The target is a GyrI-like domain-containing protein from Morganella morganii, and the binder is a small designed protein built from a helix and a few strands.

Target sequence: MAFQAELTELPEIQLAGSHHYHRKNLSDWQTENRQFRREFWTLFFKEVDVIPADLYAVHAPYESTADDISYAYTTAVIPSVLSPEGLRRASLTPVTLPGGSYLRITIDPATLKELPGDYHNIIHAAYSGTLAEMNLLRRRGPDIEHYKLLSADRHDDFIANGMQYVEEINYYIPVML

Starting binder sequence: GKVEVYAMPNFGDKTPSEQQQVFFMMWALELTPTGPIRDEGDKLVVYARDPDGNRKRVTFDKETRLLEVEELD

Folding the sequences together gives this model.
């Protein structure tokens, strides 16, 4: 599998988003995230009829214990895509992404359009191999997915076929130098 | 050193491979792999560090589905 990896620095990023928390039995984890994303877009498109240019998905470990592995899943957008009242009606609240050093994994969207399951394999390979090859340790903090989307009027199939709107995919792993 | 034991969660439909499950647990426990995962038959073994630089050995027992994290000297 092919991806590019690069050390980079990000500024602190202010977003607007919503969170879904997973706790304990994770048997429905992926289904819950898909339902959460569908609900997110349902509320978002009530406020504006345009696909946002930037989409963030944020993954944070969250107080796991021996019997209760927990993490937070966040979907977020640039706040200026909606008015302040629109953000409130869409149930979007402030989300701050920490600034600092990240390993950026750039993924070719064409690869994922043909083999969507490969996304997980690419991230696992970067995490399990690339960090070690570069002698990097993951820093405390969230993993950040950033999607550049084709800016266009909302399409009825976006929720089901969103990958067709993706122009650029970057996955950021927080690291120490 | 000190050993902590965790139960591997049930992932339900479309359960990832055992190696992917181990890496998920490491991510959730804020552990960074420092080398490849080794398949020792009944166990998977991988070395890691936490964000403070502490060295760890992670061992997953395929039968019991228990994951052990041992702090190394």
């Amino acid at each position: 599998m092919a991806f590019q990896a690069e050390l980079t620095e990000l500024p602190e990023i202010q977003l607007a988003g919503s969170h879904h928390y997973h706790r304990k039995n994770l048997s429905d984890w992926q289904t819950e995230n898909r339902q959460f994303r569908r609900e997110f877009w349902t509320l978002f498109f009530k406020e504006v009829d345009v696909i946002p240019a930037d989409l963030y998905a944020v993954h944070a470990p969250y107080e796991s214990t021996a019997d209760d592995i927990s993490y937070a899943y966040t979907t977020a957008v640039i706040p200026s895509v909606l008015s302040p009242e629109g953000l409130r009606r869409a149930s979007l609240t402030p989300v701050t992404l920490p600034g600092g050093s990240y390993l950026r994994i750039t993924i070719d969207p064409a690869t994922l359009k043909e083999l969507p399951g490969d996304y997980h394999n690419i991230i696992h390979a970067a995490y399990s191999g690339t960090l070690a090859e570069m002698n990097l340790l993951r820093r405390r903090g969230p993993d950040i997915e950033h999607y550049k989307l084709l800016s266009a009027d909302r399409h009825d199939d976006f929720i089901a076929n969103g990958m067709q709107y993706v122009e650029e995919i970057n996955y950021y792993i927080p690291v120490m130098l | 050193g000190k050993v902590e034991v965790y139960a591997m969660p049930n992932f339900g439909d479309k359960t990832p491979s055992e190696q992917q499950q181990v890496f998920f647990m490491m991510w959730a426990l804020e552990l960074t792999p420092t080398g490849p995962i080794r398949d020792e038959g009944d166990k998977l073994v991988v070395y890691a560090r936490d964000p403070d630089g502490n060295r760890k050995r992670v061992t997953f027992d395929k039968e019991t589905r228990l994951l052990e994290v041992e702090e190394l000297d």

The binder's helix and neighboring loops sit against a mixed patch of the target. One part is aromatic and greasy, with H59, A60, P61, Y71 and Y127, and has the acidic D143 at its edge. Nearby are a loop and helix carrying L26, S27, D28 and W29, and an arginine-rich stretch, R138 to R140, next to L137. In the starting design, the binder's W27 reaches into the aromatic part, F11 and F24 lie near W29, and E30 and D52 face R140. Every structure and outcome below comes from a computational model; all are plausible, none has been tested.

Start with G12K, F23Y and G53R. On the binder, G12 hardly meets the target's S27, F23 rests on S128, and G53 only grazes L137. Which direction does affinity for the target move?

Prediction: Upward, by a large margin, so this variant becomes the current lead. K12 now packs on S27 and pairs with it backbone to backbone, Y23 keeps S128, and R53's side chain hydrogen-bonds to the backbone of L177. Glycine has no side chain to offer, so the new reach at 12 and 53 may help, though the mutations aren't separated.

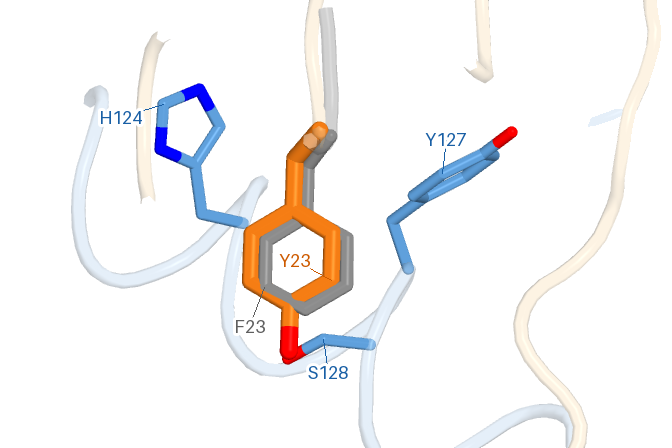
Binder mutation F23Y near target residues H124, Y127 and S128, with the old side chain gray, the new one orange and the target blue. Here and below, any dashes link polar atoms that lie close in one sampled model; the description keeps to bonds found in a majority of the models.

Next, D52E and R53F. D52 forms a salt bridge with the target's R140, and R53 holds the backbone of L177. Is this variant affinity-enhancing, affinity-reducing or neutral?

Prediction: Affinity-reducing, so the lead stays. E52 keeps the salt bridge, while F53 packs on L137 and M176 but loses the hydrogen bond to L177. A likely reason is that phenylalanine's side chain can't replace that polar contact.

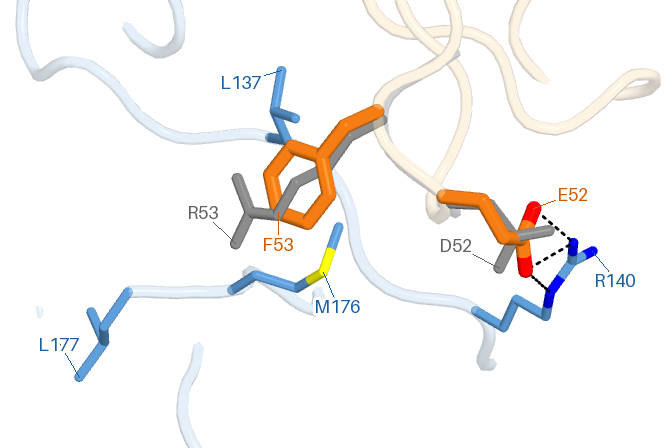
Binder mutations R53F and D52E near target residues L137, R140, M176 and L177.

Now F24H, E30P and R49K. F24 packs on L26 and W29, E30 on P61, and R49 on L137. Rank this variant against the current lead: which binds more strongly?

Prediction: The current lead, by a wide margin. H24 hardly meets W29, P30 only brushes R138 and R140, and K49 still packs on L137. The whole pose shifts, and W27 and L31 lose their backbone hydrogen bonds to Y127. Histidine is more polar than phenylalanine, which probably suits this greasy spot less, but the mutations came together.

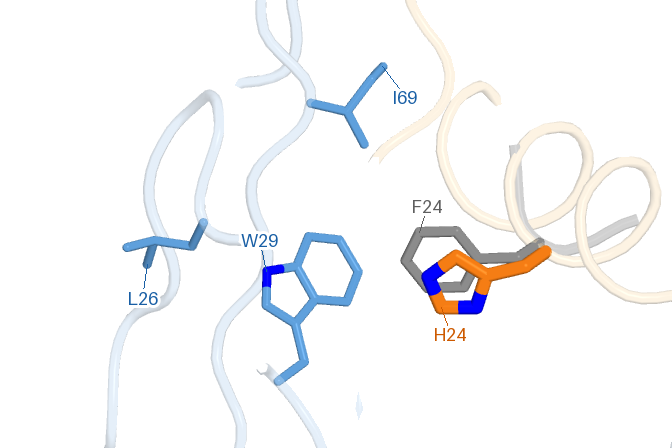
Binder mutation F24H near target residues L26, W29 and I69.

Quick question: do A28L and E30Y make the binder bind better? A28 barely reaches P61, S64 and I69, while E30 packs on P61.

Prediction: Yes, binding goes up, and this variant is the new lead. L28 packs on L26, I69 and Y71. Y30 spreads over P61 and R138 to R140, and its side chain hydrogen-bonds to the backbone of G141. D52 loses its salt bridge with R140 along the way. The larger side chains probably fill space the old ones left open; which one matters more isn't resolved.

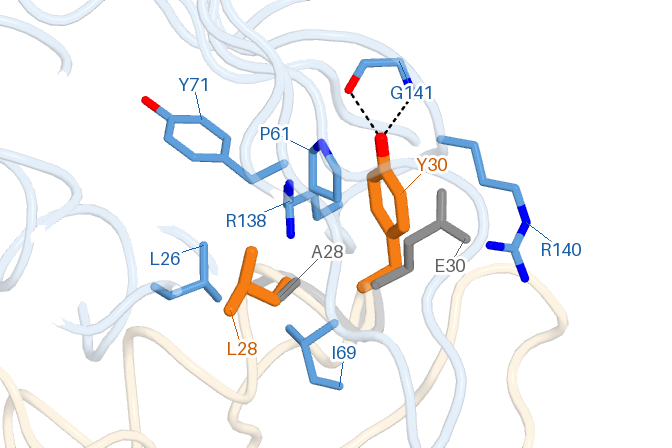
Binder mutations E30Y and A28L near target residues L26, P61, I69, Y71, R138, R140 and G141.

What is the expected outcome of F24L, L28V and P51K? F24 packs on W29, L28 on L26, I69 and Y71, and P51 on R140.

Prediction: Much diminished binding; the lead stands. L24 finds no steady contact, V28 keeps only I69, and K51 puts a positive charge close to R140's. Smaller greasy side chains and that charge clash could each contribute.

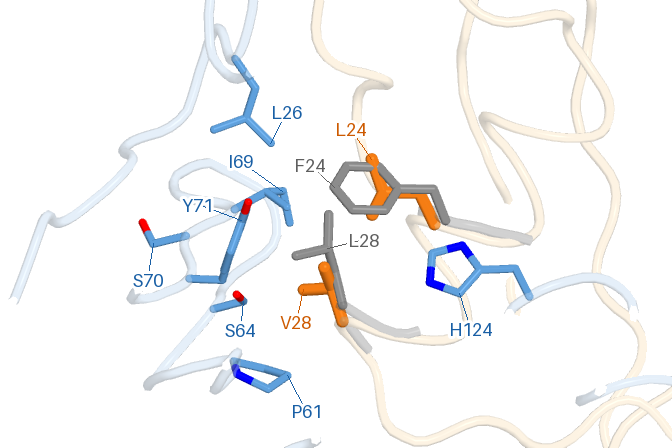
Binder mutations L28V and F24L near target residues L26, P61, S64, I69, S70, Y71 and H124.

Judge M26F with R53K: does binding drop? M26's backbone hydrogen-bonds to Y127, and R53 packs on L137 while holding the backbone of L177.

Prediction: Yes, it drops, and the lead is unchanged. F26's backbone turns to R138 instead. K53 still packs on L137 but loses L177, so a positive charge alone seems not to replace arginine here. F11 also loses L26, and Y23 loses Y127.

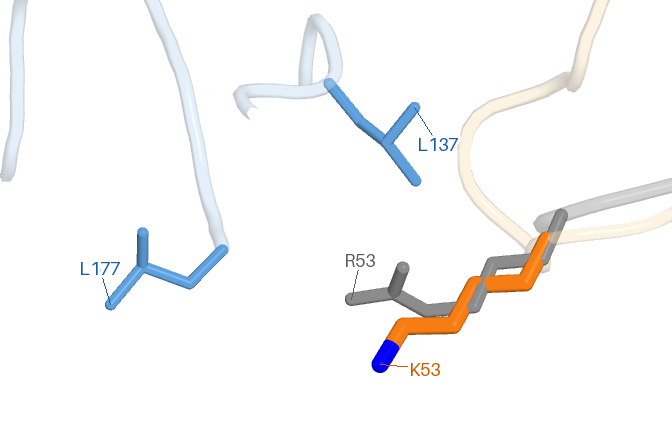
Binder mutation R53K near target residues L137 and L177.

Which way does affinity move with W27R and Y30G? W27 packs on H59, P61, Y71, Y127, R138 and D143 and hydrogen-bonds to D143. Y30 covers P61 and the arginines.

Prediction: Sharply downward; the lead holds. R27 touches only I123 and Y127, and G30 barely meets R138. Arginine is a poor stand-in for a broad aromatic ring, which probably explains much of the loss, though G30 gives up contacts too.

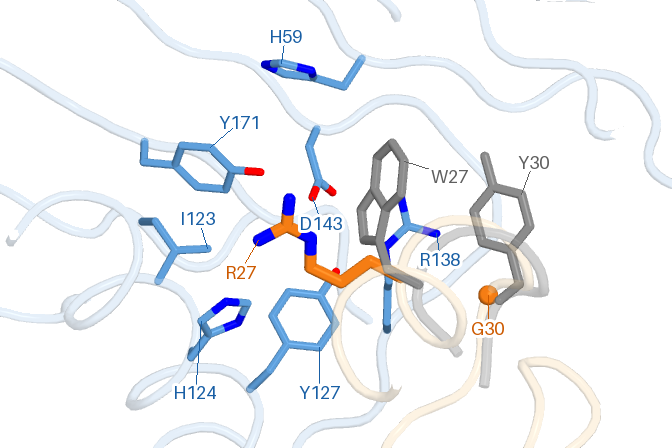
Binder mutations W27R and Y30G near target residues H59, I123, H124, Y127, R138, D143 and Y171.

Classify T32D with P51T. T32 packs on L131 and L137, and its side chain hydrogen-bonds to the backbone of R138; P51 packs on R140.

Prediction: Strongly affinity-reducing, with the lead kept. The model finds no pose it trusts, so no new contacts can be read. A charged aspartate may sit badly beside two leucines, but P51T could share the blame.

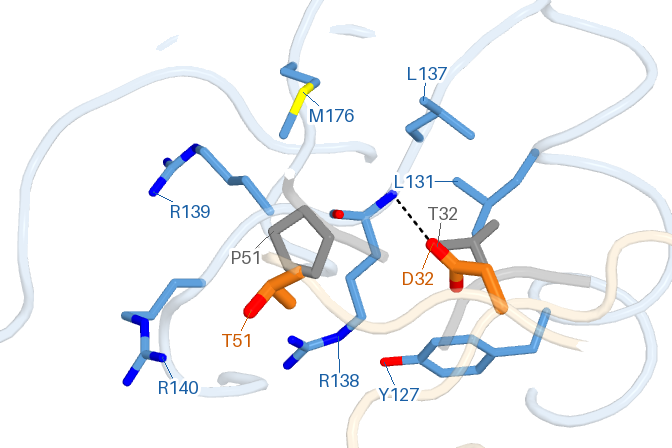
Binder mutations T32D and P51T near target residues Y127, L131, L137, R138, R139, R140 and M176.

Set W27N and P51G against the current lead. W27 fills the aromatic site and P51 packs on R140. Which binds more strongly?

Prediction: The lead, by far. N27 still hydrogen-bonds to Y127 and D143, yet it packs only on Y127, and G51 hardly touches the target. Keeping the polar contacts isn't enough here, probably because asparagine is too small to cover the rest.

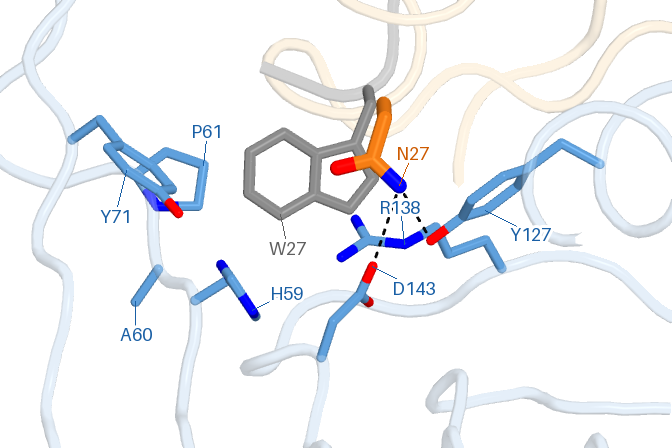
Binder mutation W27N near target residues H59, A60, P61, Y71, Y127, R138 and D143.

Another quick one: do K12S, W27Q and D52Y help? K12 packs on S27 and D28, W27 fills the same aromatic site, and D52 barely touches R140.

Prediction: No, binding gets much worse, and the lead remains. S12 hydrogen-bonds to D28, Q27 keeps D143 and Y127 but loses the wider packing, and Y52 finds nothing steady. Glutamine's lack of an aromatic ring is a likely factor among the three.

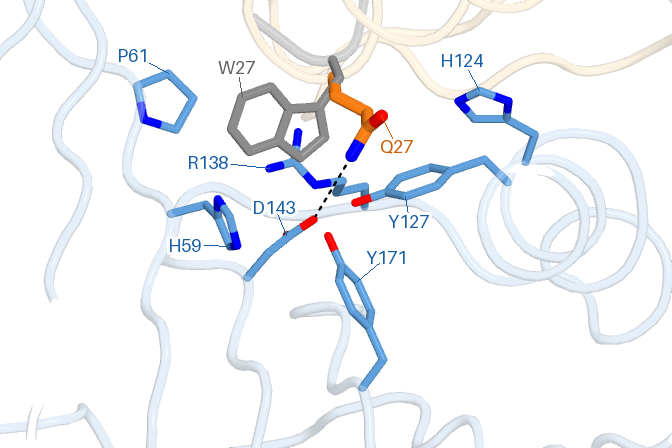
Binder mutation W27Q near target residues H59, P61, H124, Y127, R138, D143 and Y171.

What should we expect from L28F, L31P and R49L? L28 packs on L26, I69 and Y71, L31's backbone hydrogen-bonds to Y127, and R49 packs on L137.

Prediction: Much diminished binding, so the lead stays. F28 and L49 keep their predecessors' contacts, while P31 loses its own. Proline's rigidity may disturb the loop, but the contacts don't fully explain so large a fall.

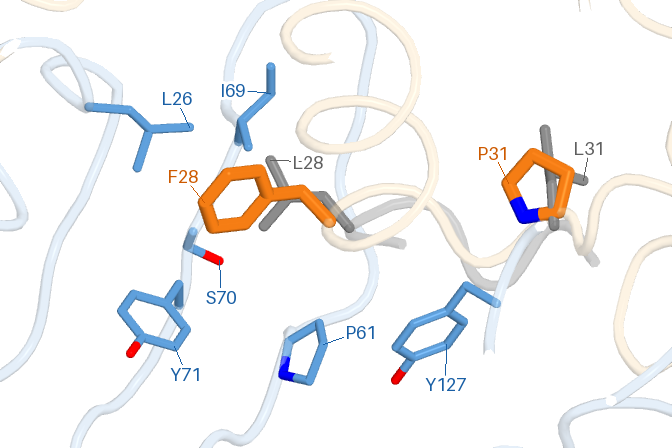
Binder mutations L28F and L31P near target residues L26, P61, I69, S70, Y71 and Y127.

Judge Q19E, Y30E and P33S: does binding drop? Q19 has no steady contact, Y30 packs on P61 and the arginines, and P33 packs on Y127.

Prediction: No, it climbs, and this variant takes the lead. E30 keeps only P61, S33's side chain hydrogen-bonds to the backbone of Y127, and D52 regains its salt bridge with R140. Several backbone hydrogen bonds disappear, so the gain isn't obvious from contacts alone; acidic E30 may simply suit an arginine-rich neighborhood.

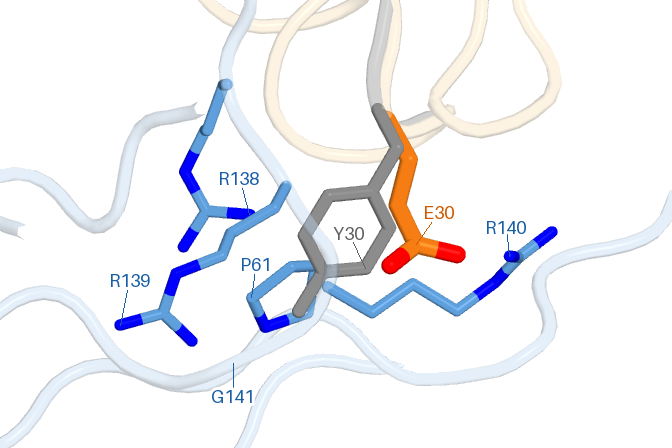
Binder mutation Y30E near target residues P61, R138, R139, R140 and G141.

Which direction does affinity take with W27Y, T32D and S33I? W27 fills the aromatic site, T32 holds the backbone of R138, and S33 that of Y127.

Prediction: Steeply downward; the lead is untouched. No trustworthy pose emerges, so the contacts can't assign blame. Isoleucine's side chain can't hydrogen-bond as serine's does, one plausible cost among several.

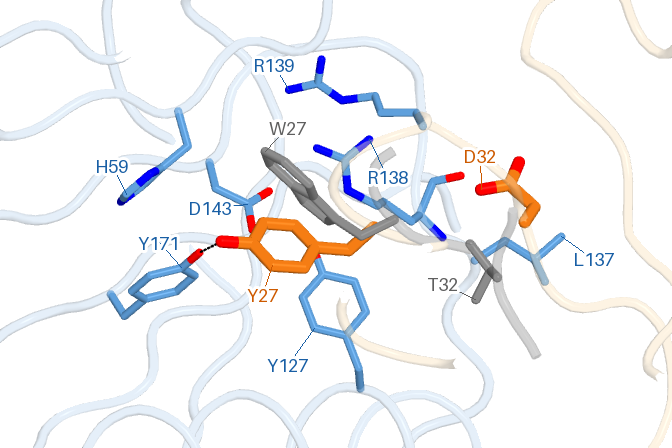
Binder mutations W27Y and T32D near target residues H59, Y127, L137, R138, R139, D143 and Y171.

Classify S33E with R53I. Both old side chains hydrogen-bond to the target's backbone, S33 at Y127 and R53 at L177.

Prediction: Strongly affinity-reducing, and the lead stays. Again the model settles on no reliable pose. I53 has no polar group to hold L177, and E33 adds bulk and charge where a small serine fitted; either might hurt.

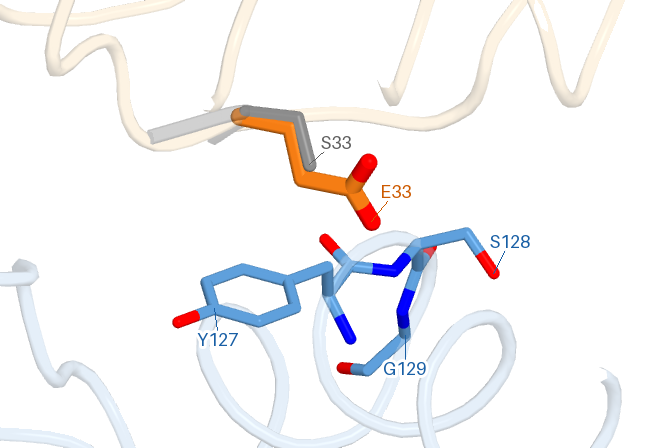
Binder mutation S33E, laid onto the earlier design's pose, near target residues Y127, S128 and G129.

Rank V5D, Y6N and W27S against the lead. V5 grazes A66, Y6 packs on T65 and A66, and W27 fills the aromatic site.

Prediction: The lead is far stronger. D5 gains a salt bridge with R38, but the pose shifts, N6 makes only faint contacts, F11 leaves L26 and W29, and S27 packs on Y127 alone. Serine is probably far too small for tryptophan's place.

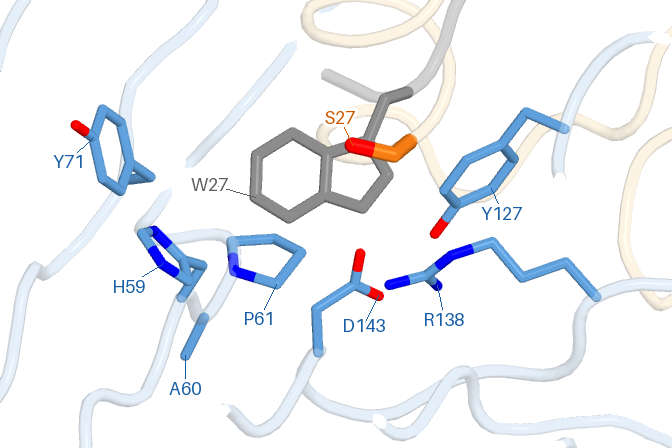
Binder mutation W27S near target residues H59, A60, P61, Y71, Y127, R138 and D143.

Do Y23M, T34I and R53L improve binding? Y23 packs on H124, Y127 and S128, T34 barely touches A132 and L137, and R53 holds L177.

Prediction: No, it falls a long way, and the lead survives. M23 keeps the same neighbors, I34 finds nothing steady, and L53 loses the hydrogen bond to L177. That lost polar contact is a likely contributor, not a proven cause.

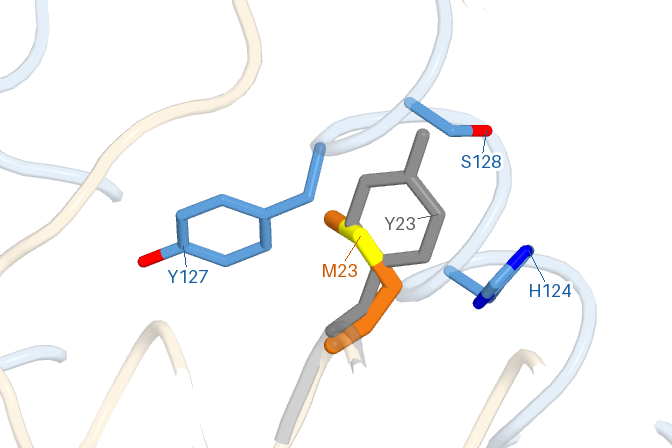
Binder mutation Y23M near target residues H124, Y127 and S128.

The best design overall is therefore the Q19E, Y30E, P33S variant, which also carries G12K, F23Y, A28L and G53R; position 30 is back to its original glutamate. It is predicted to bind far better than the starting design.

Final binder sequence: GKVEVYAMPNFKDKTPSEEQQVYFMMWLLELTSTGPIRDEGDKLVVYARDPDRNRKRVTFDKETRLLEVEELD

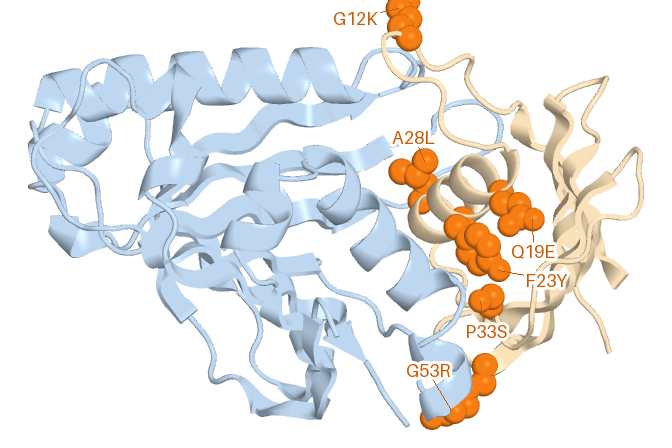
The whole final complex, target pale blue and binder pale orange, with side chains that differ from the start shown as orange spheres.

What does this target want from a binder? The predictions favor a large aromatic at position 27, above all tryptophan, which covers H59, P61, Y71 and Y127 while reaching D143. Arginine, asparagine, glutamine, tyrosine and serine all appear in much weaker variants, though never alone. Around it, the predictions favor greasy side chains: phenylalanine at 24 against W29, and leucine at 28 against L26, I69 and Y71.

The edges want polar groups that reach the target's backbone. Arginine at 53 looks best for L177, since every replacement tried comes with a loss. Threonine at 32 suits R138's backbone beside L131 and L137, and small serine at 33 suits Y127's. Near R140, an acid at 52 is sensible and proline at 51 is worth keeping. Position 30 is more tolerant, as both tyrosine and glutamate appear in improved variants.

What to avoid is shrinking or charging position 27, aspartate at 32, extra positive charge at 51, and proline at 30 or 31. Because the mutations were always grouped, treat these as leanings to test one at a time.